# Shaping a minibinder for a DUF3090 protein

The surface this binder covers is an exposed strand lying beside a helix, with a few loops nearby. It belongs to a DUF3090 domain-containing protein from an Acidimicrobiia bacterium, and the binder is a 63-residue miniprotein. Every structure and verdict here comes from computation, with no experimental measurement behind it.

Target sequence: MINLGQASFFSAGAVGVPGDRRFYIQLETDTTTRWFLCEKAQVQALADAGLELLGRNDLADSGSGDAAGFAPPGDVVWRVGQIAIEFNDSTSLLEVVLVPVDDEAEAVQFEITPNLMGAMAAEALEAVTAGRPACPRCGLAMDPEGHRCPTTNGDLRGHQP

Starting binder: LIYIIQPSKGYPFGNNPYVLLILDKDGNVLEAYDRTIDDYGKLIKEIPLSLKEAQKYYDKNLR

Predicted starting complex, target first:
């Protein structure tokens, strides 16, 4: 396991078109920026677990309103298998471990602030829900079955995805 | 507490995207969940798992 120290940037996001998106975790330490290939479910699970862990430690407001920003992938190191997170009471930082699907020796450990976790979680949940196409008339996400558009109430016809 | 997000492919209930384990610092599994996520990333079901079986899995494969 490789210790990267404290990250100065931590984000999750997606690249691609609706229906064909790839998800990544991005972190930056000192002079190095790294991207890790993830599944959509892993990104959502990390965001949900991170928010729950913050709430359990009375840090639920962390990262609220902050924009983390997600850059297009550069150096993609590997595909993530296991993710572990823990709050460290002594440092008031969260410890994060990412384990590759194929090589546990290449696992990385790093620390982030509560603010970085909260901002990452908000951005990750936005990226996960953005996979649904938006209705061009009302801006609401379309379901795979179709969409009852509020703007079709007497003036416009409904839309299908 | 330690939160572990484990891909379901390595766990006995392998039809769902992931399993969540919550542990104390001594490595005891306190909570375990099998989570079902739809194609749009929405959590639609959460099933508590046997803590005894989750502890066996953790001790054997993750510890």
């Amino acid at each position: 396991m490789i210790n990267l120290g404290q990250a100065s940037f931590f984000s999750a996001g997606a690249v691609g078109v609706p229906g064909d998106r790839r998800f990544y975790i991005q972190l930056e330490t000192d002079t190095t920026t790294r991207w890790f290939l993830c599944e959509k479910a892993q990104v959502q699970a990390l965001a949900d677990a991170g928010l729950e862990l913050l709430g359990r430690n009375d840090l639920a407001d962390s990262g609220s309103g902050d924009a983390a920003g997600f850059a297009p992938p550069g150096d993609v190191v590997w595909r993530v298998g296991q993710i572990a997170i823990e709050f460290n009471d002594s440092t008031s930082l969260l410890e994060v471990v990412l384990v590759p699907v194929d090589d546990e020796a290449e696992a990385v450990q790093f620390e982030i602030t509560p603010n970085l976790m909260g901002a990452m979680a908000a951005e990750a949940l936005e990226a996960v829900t953005a996979g649904r196409p938006a209705c061009p008339r009302c801006g609401l996400a379309m379901d795979p079955e179709g969409h009852r558009c509020p703007t079709t109430n007497g003036d416009l016809r409904g839309h299908q995805p | 507490l330690i939160y572990i997000i484990q891909p379901s492919k390595g766990y006995p209930f392998g039809n769902n995207p992931y399993v969540l384990l919550i542990l104390d610092k001594d490595g005891n599994v306190l909570e375990a969940y099998d989570r079902t996520i739809d194609d749009y990333g929405k959590l639609i079901k959460e099933i508590p798992l046997s803590l005894k079986e989750a502890q066996k899995y953790y001790d054997k494969n993750l510890r």

At the outset, the binder's first strand pairs with the target's strand, Tyr3 with Ile85 and Ile5 with Ile83, while their side chains rest on the target's helix. Each candidate is made by editing the template, the best design so far, and is compared with it.

## The loop beyond the third strand

What do Asp38Arg and Leu43Phe do in this binder loop? The candidate scores level with the template, which stays. Position 38 has no steady target contact with either charge. Phe43 reaches the target's Asp48, but the binder's Asp39 loses its hydrogen bond involving the backbone at the target's Lys40, and other contacts shuffle. An added contact need not bring a net benefit.

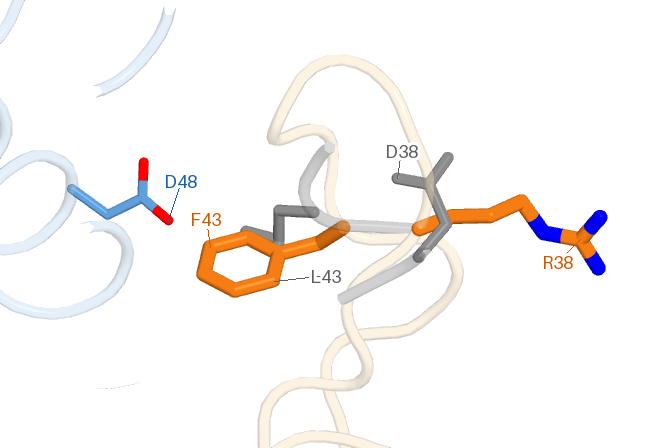
Asp38Arg and Leu43Phe with the target's Asp48, the old binder laid onto the new pose, with old side chains gray, new ones orange and target residues blue. In every panel, a dashed line is a polar contact in that particular model; only those that persist from model to model count as bonds in the text.

How does the same loop respond to Tyr40Trp and Gly41Gln? The modelled interface deteriorates sharply, and the calculation cannot place the binder with confidence. In the template, Tyr40 rests against the target's Arg132 and Pro144, and Gly41 grazes its Gln44 and Val128. Both edits add bulk, and one removes glycine's flexibility, so crowding or strain is plausible, though neither edit can be singled out.

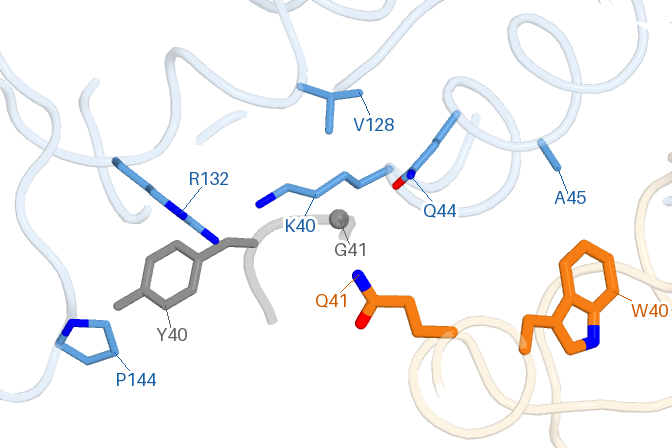
Tyr40Trp and Gly41Gln laid onto the earlier pose, with the target's Gln44, Val128, Arg132 and Pro144.

## The paired strand and its neighbors

What follows from Ile5Phe in the first strand, Pro12Glu and Tyr40Asp in loops, and Leu62Phe in the helix? The candidate underperforms in silico. Ile5 fits against the target's Ala45, Leu46 and Ile83, whereas Phe5 meets Gln82 instead and loses the backbone pairing, and the pose shifts. Asp40 only skims the patch that the tyrosine ring covers. Phe62 leans on the target's Gln82, and position 12 stays clear. The blame cannot be divided from this candidate alone.

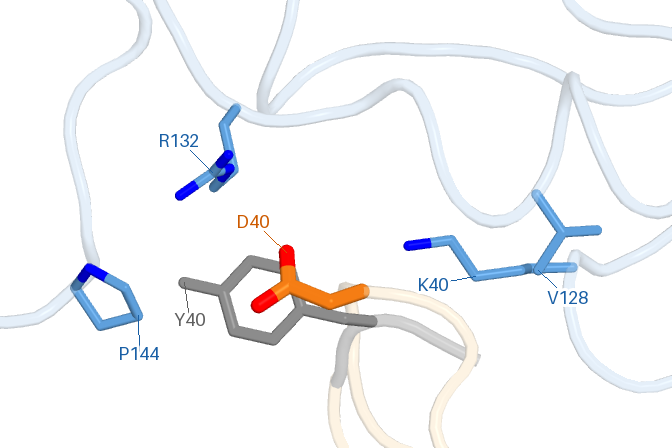
Tyr40Asp with the target's Lys40, Val128, Arg132 and Pro144.

And if two prolines go, through Pro7Gln just after the first strand and Pro17Ala in the second? The modelled interface improves, and this becomes the template. Proline lacks a backbone NH to donate a hydrogen bond. Gln7 has one, and it pairs with the target's Gly81 while also touching Gln42. The binder's Gln6 gains a bond to the Gly81 backbone as well, although Ala17 loosens contact with the target's Ala41. Longer strand pairing is an attractive explanation, but the edits are not tested separately.

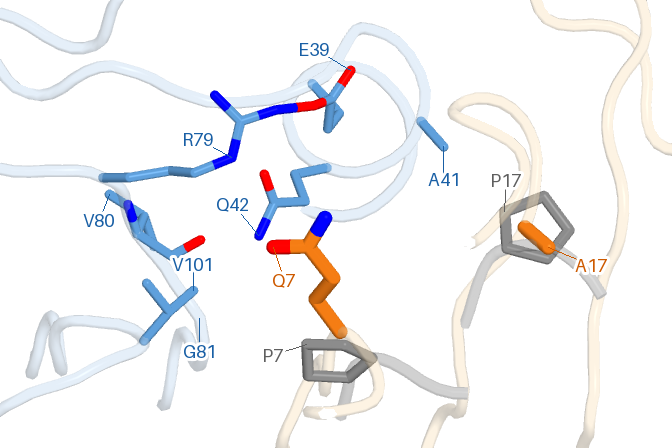
Pro7Gln and Pro17Ala with the target's Ala41, Gln42 and Gly81.

What about Asn15Met and Lys25Gly in loops, Ile37Ser in the third strand and Asn61Glu in the helix? The predicted loss is large. Ile37 lies against the target's Lys40, Ala41 and Gln44, while the small, polar serine offers only a hydrogen bond to Gln44. Met15 gives up the asparagine's contact with the target's Glu39, and Gly25 loses a faint touch near Glu86. Position 61 remains marginal. Lost packing probably matters, though the four edits share the result.

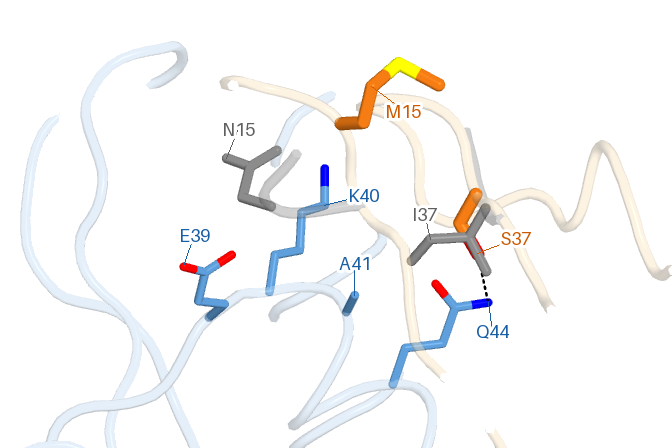
Ile37Ser and Asn15Met with the target's Glu39, Lys40, Ala41 and Gln44.

How does Ile5Phe fare by itself? It scores far below the template. Again the ring ends up on the target's Gln82, abandoning Ala45, Leu46 and the backbone pairing with Ile83. The binder's Tyr3 also loses its packing on the target's Ala49 and Ile85. Here one edit is responsible, and the likely reason is that the groove between helix and strand accommodates a branched aliphatic side chain but not a broad ring.

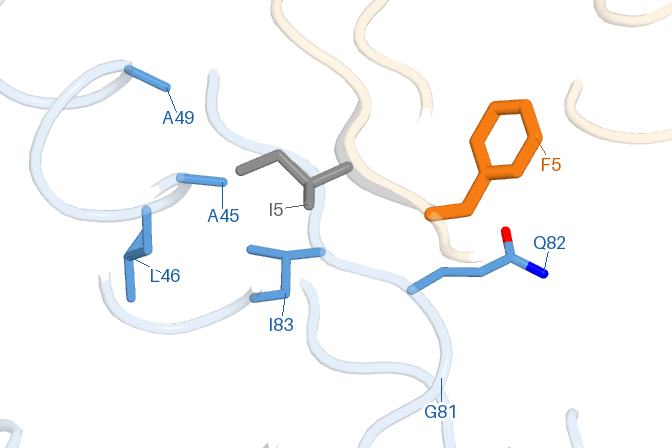
Ile5Phe with the target's Ala45, Leu46, Gln82 and Ile83.

What happens when two amides become acids, with Asn15Asp and Asn61Asp? The calculation disfavors the pair, and the template stands. Asp15 leaves the target's Glu39, perhaps through repulsion, and merely brushes Ala41. Asp61 loses a slight contact with another target acid, Glu104. The bonds from the binder's Gln6 and Gln7 to the target's Gly81 vanish too, so the effects extend beyond the edited sites.

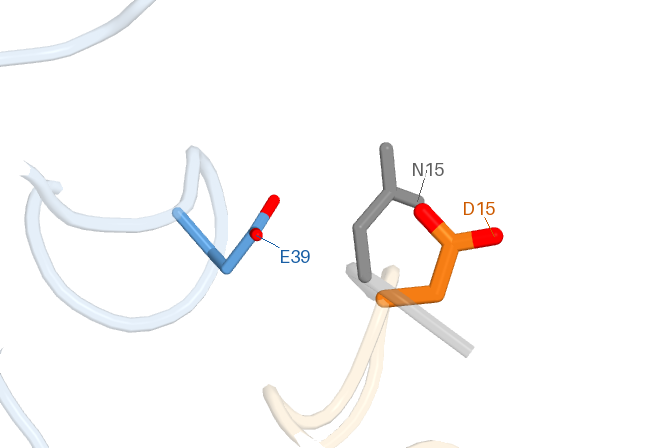
Asn15Asp with the target's Glu39.

Suppose Ile5Val removes a carbon and Tyr40Phe a hydroxyl: what then? The modelled interface deteriorates. Phe40 still lies on the target's Arg132 and Pro144, but Val5 loses the groove and the pairing with Ile83, only grazing Gly81 and Gln82. Neighboring strand contacts also fall away. Valine may be too short, which would mean that position 5 needs a close match in size, although the second edit could contribute.

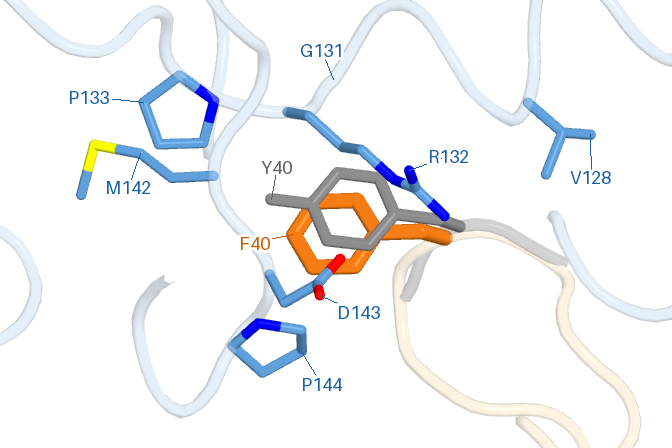
Tyr40Phe with the target's Gly131, Arg132, Pro133 and Pro144.

## The loop between the first two strands

Does Gly14Glu, which adds a charged side chain to this binder loop, make a difference? The prediction is essentially unchanged, and the edit is not kept. Neither residue holds a steady contact with the target, consistent with a position that has room to spare.

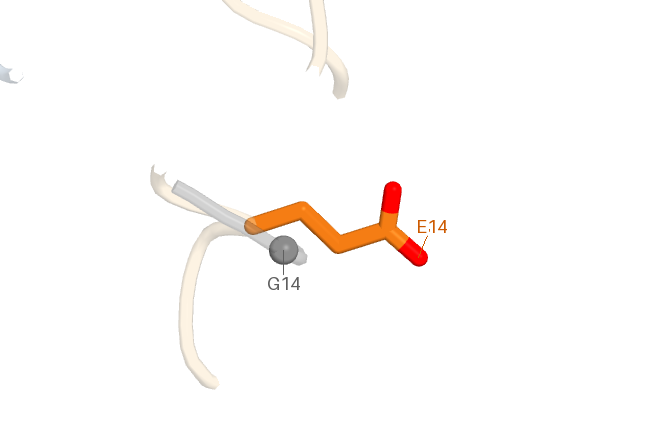
Gly14Glu, with no target residue near enough to draw.

Where do Gln7Tyr and Tyr11Phe leave the design? They bring a predicted loss. Tyr7 preserves the backbone pairing with the target's Gly81, but its packing shifts from Gly81 and Gln42 to Glu39 and Gln42. Phe11 just reaches the target's Glu39, while the binder's Asn15 loses contact with it. The rings may displace Asn15; in any case, keeping the backbone bond is not sufficient.

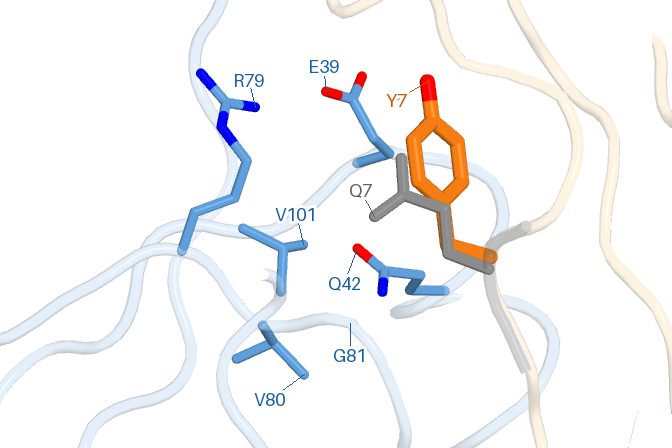
Gln7Tyr with the target's Glu39, Gln42 and Gly81.

## The binder's sheet and adjoining loops

What comes of Ile4Leu in the first strand with Ile37Ala in the third? This candidate scores below the template. Leu4 only skims the target strand where Ile4 rests on Gln82, and Ala37 loses the contacts with the target's Lys40, Ala41 and Gln44. The hydrogen bonds to Gly81 disappear, and new salt bridges to the target's Glu52 and Arg56 do not compensate. Isoleucine's branching suits strands and its bulk covers surface, so either edit could be costly.

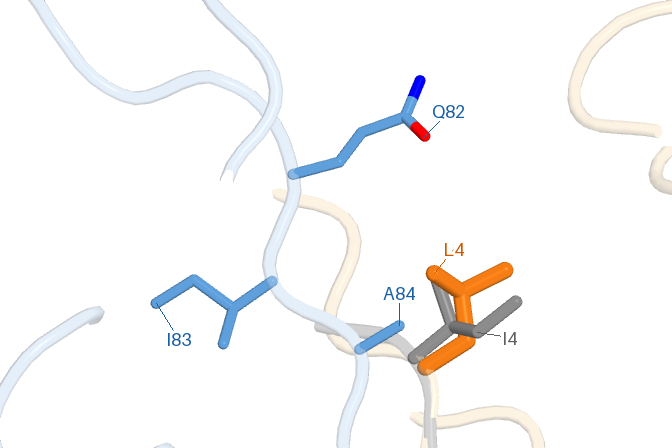
Ile4Leu with the target's Gln82, Ile83 and Ala84.

What is the effect of Phe13Pro, trading an aromatic loop residue for a rigid one? The calculation favors neither version, so the template remains. Position 13 has no steady target contact before or after. The binder's Asn15 slips off the target's Glu39 without evident cost, suggesting that this contact alone is not decisive.

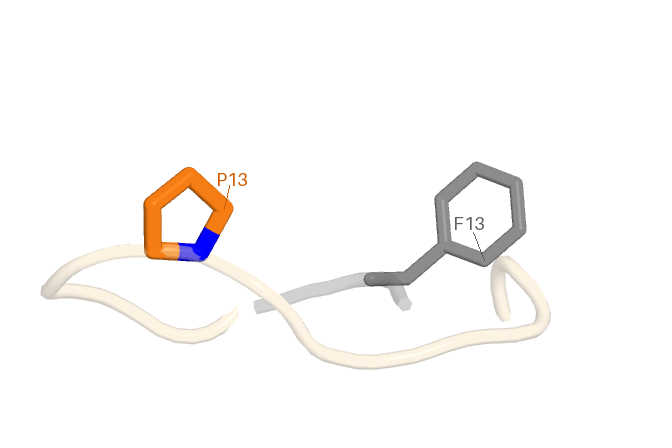
Phe13Pro, the old binder laid onto the new pose, with no target residue close enough to show.

How do Ile2His in the first strand and Tyr40Ile in the loop compare with the template? Together they underperform in silico. His2 replaces packing on the target's Glu86 with a hydrogen bond. Ile40 keeps the target's Arg132 and adds Thr129, but loses Pro133 and Pro144. A flat ring may suit those prolines better, and an exposed hydrogen bond must compete with water, but the two effects cannot be separated.

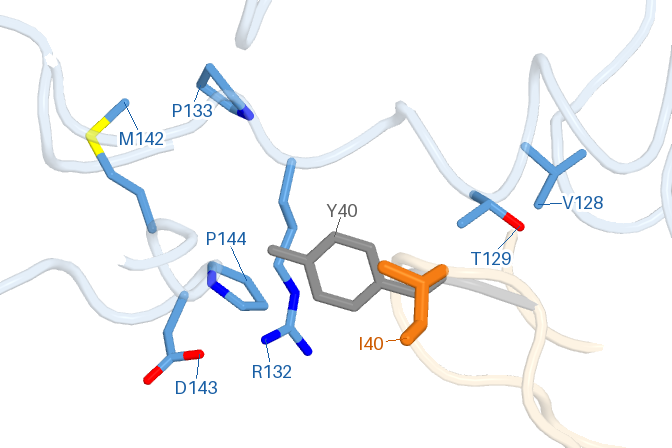
Tyr40Ile with the target's Thr129, Arg132, Pro133 and Pro144.

## The rim of the interface

What if Phe13Pro and Gly14Glu return together, joined by Glu31Gln in the third strand and Leu62Met in the helix? The candidate outperforms the template in silico and replaces it, carrying all four edits forward. Pro13 and Glu14 still make no steady target contact. Gln31 lightly touches the target's Arg56, and the flexible Met62 settles against Gln82, which leucine only grazes. Since the loop edits are each neutral alone, the gain may come from the other two or from the combination.

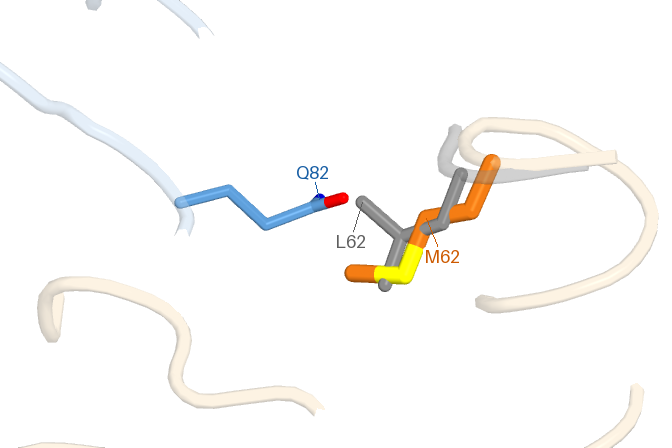
Leu62Met with the target's Gln82.

What do Leu1Asn at the binder's tip and Tyr18Phe in the second strand produce? The result is a predicted loss. Leu1 lies against the target's Arg56, whose long side chain offers nonpolar surface, whereas Asn1 makes only glancing contacts. Phe18 keeps the tyrosine's packing on the target's Ala41 and Ala45. That points toward position 1 without proving it, and a new salt bridge from the binder's Lys42 to the target's Glu145 does not offset the loss.

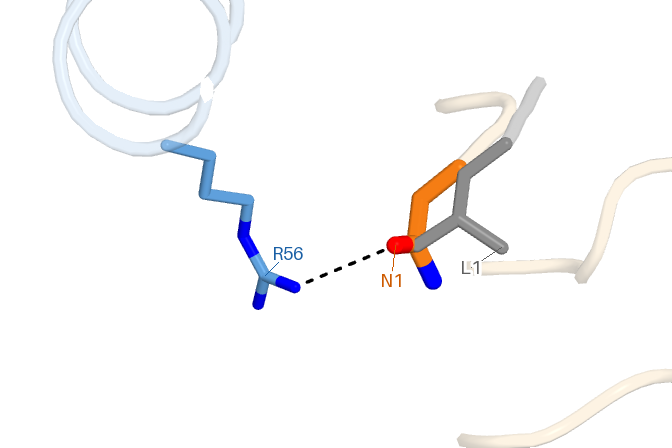
Leu1Asn with the target's Arg56.

And what of Leu1Thr, Gln6Leu, Tyr18His and Asp39Glu together? The calculation strongly disfavors them. Thr1 loses the target's Arg56. Leu6 touches the target's Gln82 but cannot reproduce glutamine's side-chain hydrogen bonding there or at Gly81. His18 retains only Ala45 of the two target alanines, and the binder's Glu39 exchanges the bond to the target's Lys40 for packing on Pro133. Several supports weaken at once, so no single edit can be blamed.

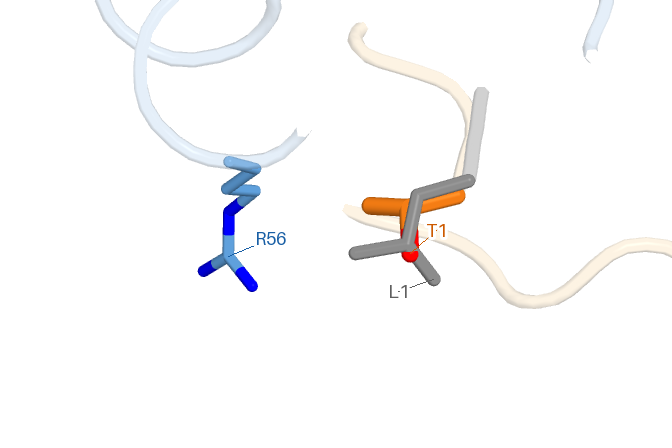
Leu1Thr with the target's Arg56.

What does Asp34His do in the third strand? It yields a predicted gain and becomes the template. Neither side chain holds a steady target contact, so the effect appears indirect. The binder's Asn15 gains a hydrogen bond to the backbone of the target's Lys40, while its Glu14 moves against the target's Glu39 despite their like charges. The contacts do not explain how the edit brings this about.

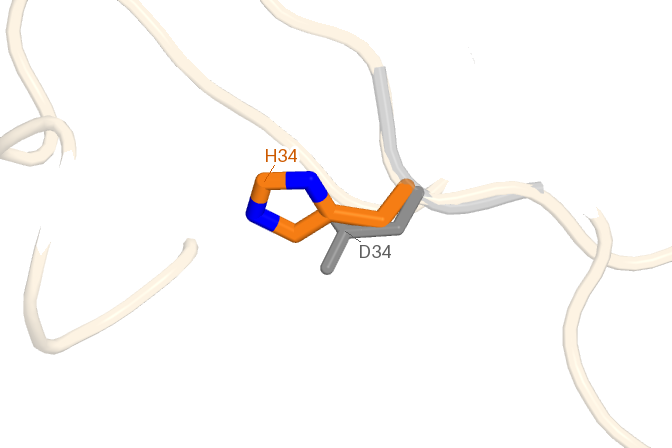
Asp34His, with no target residue within drawing distance.

## What the target asks of a binder

The best design carries Pro7Gln, Phe13Pro, Gly14Glu, Pro17Ala, Glu31Gln, Asp34His and Leu62Met. It scores far above the starting binder, and its interface is predicted with confidence.

Final binder: LIYIIQQSKGYPPENNAYVLLILDKDGNVLQAYHRTIDDYGKLIKEIPLSLKEAQKYYDKNMR

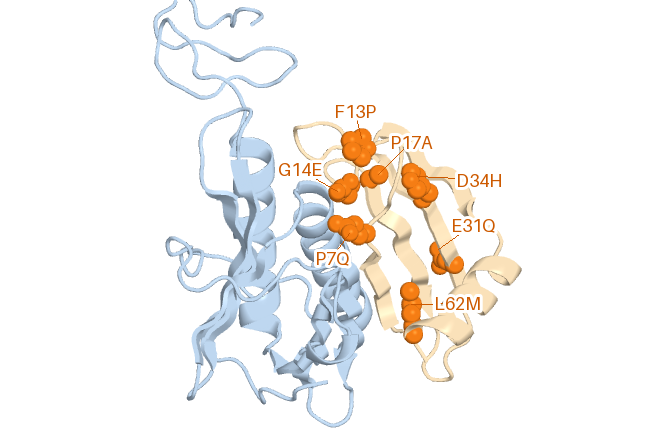
The whole final complex, with the target pale blue, the binder pale orange and the side chains that differ from the start as orange spheres.

Above all, the predictions favor a binder strand paired with the target's Gly81, Ile83 and Ile85. Binder position 5 calls for isoleucine in the groove by the target's Ala45 and Leu46. Tyr3, never edited, covers the target's Ala49 and Leu53 and hydrogen-bonds to Glu52 and Arg56. Glutamines at binder positions 6 and 7 continue the bonding to the target's Gly81.

Around that strand, the evidence comes from combined edits and is less certain. The favored designs keep aliphatic side chains at binder positions 1, 2 and 4, Tyr18 over the target's alanines, and Ile37 against the start of its helix. They also retain Asn15 and Asp39 as hydrogen-bond partners of the target's Lys40.

The calculation argues most clearly against phenylalanine at binder position 5. More tentatively, it disfavors valine there, small residues at 37, short polar ones at 1, and replacing Tyr40 or Gly41, even though Tyr40 is not among the final design's main contacts. New peripheral contacts do not make up for a disturbed strand pairing in these models.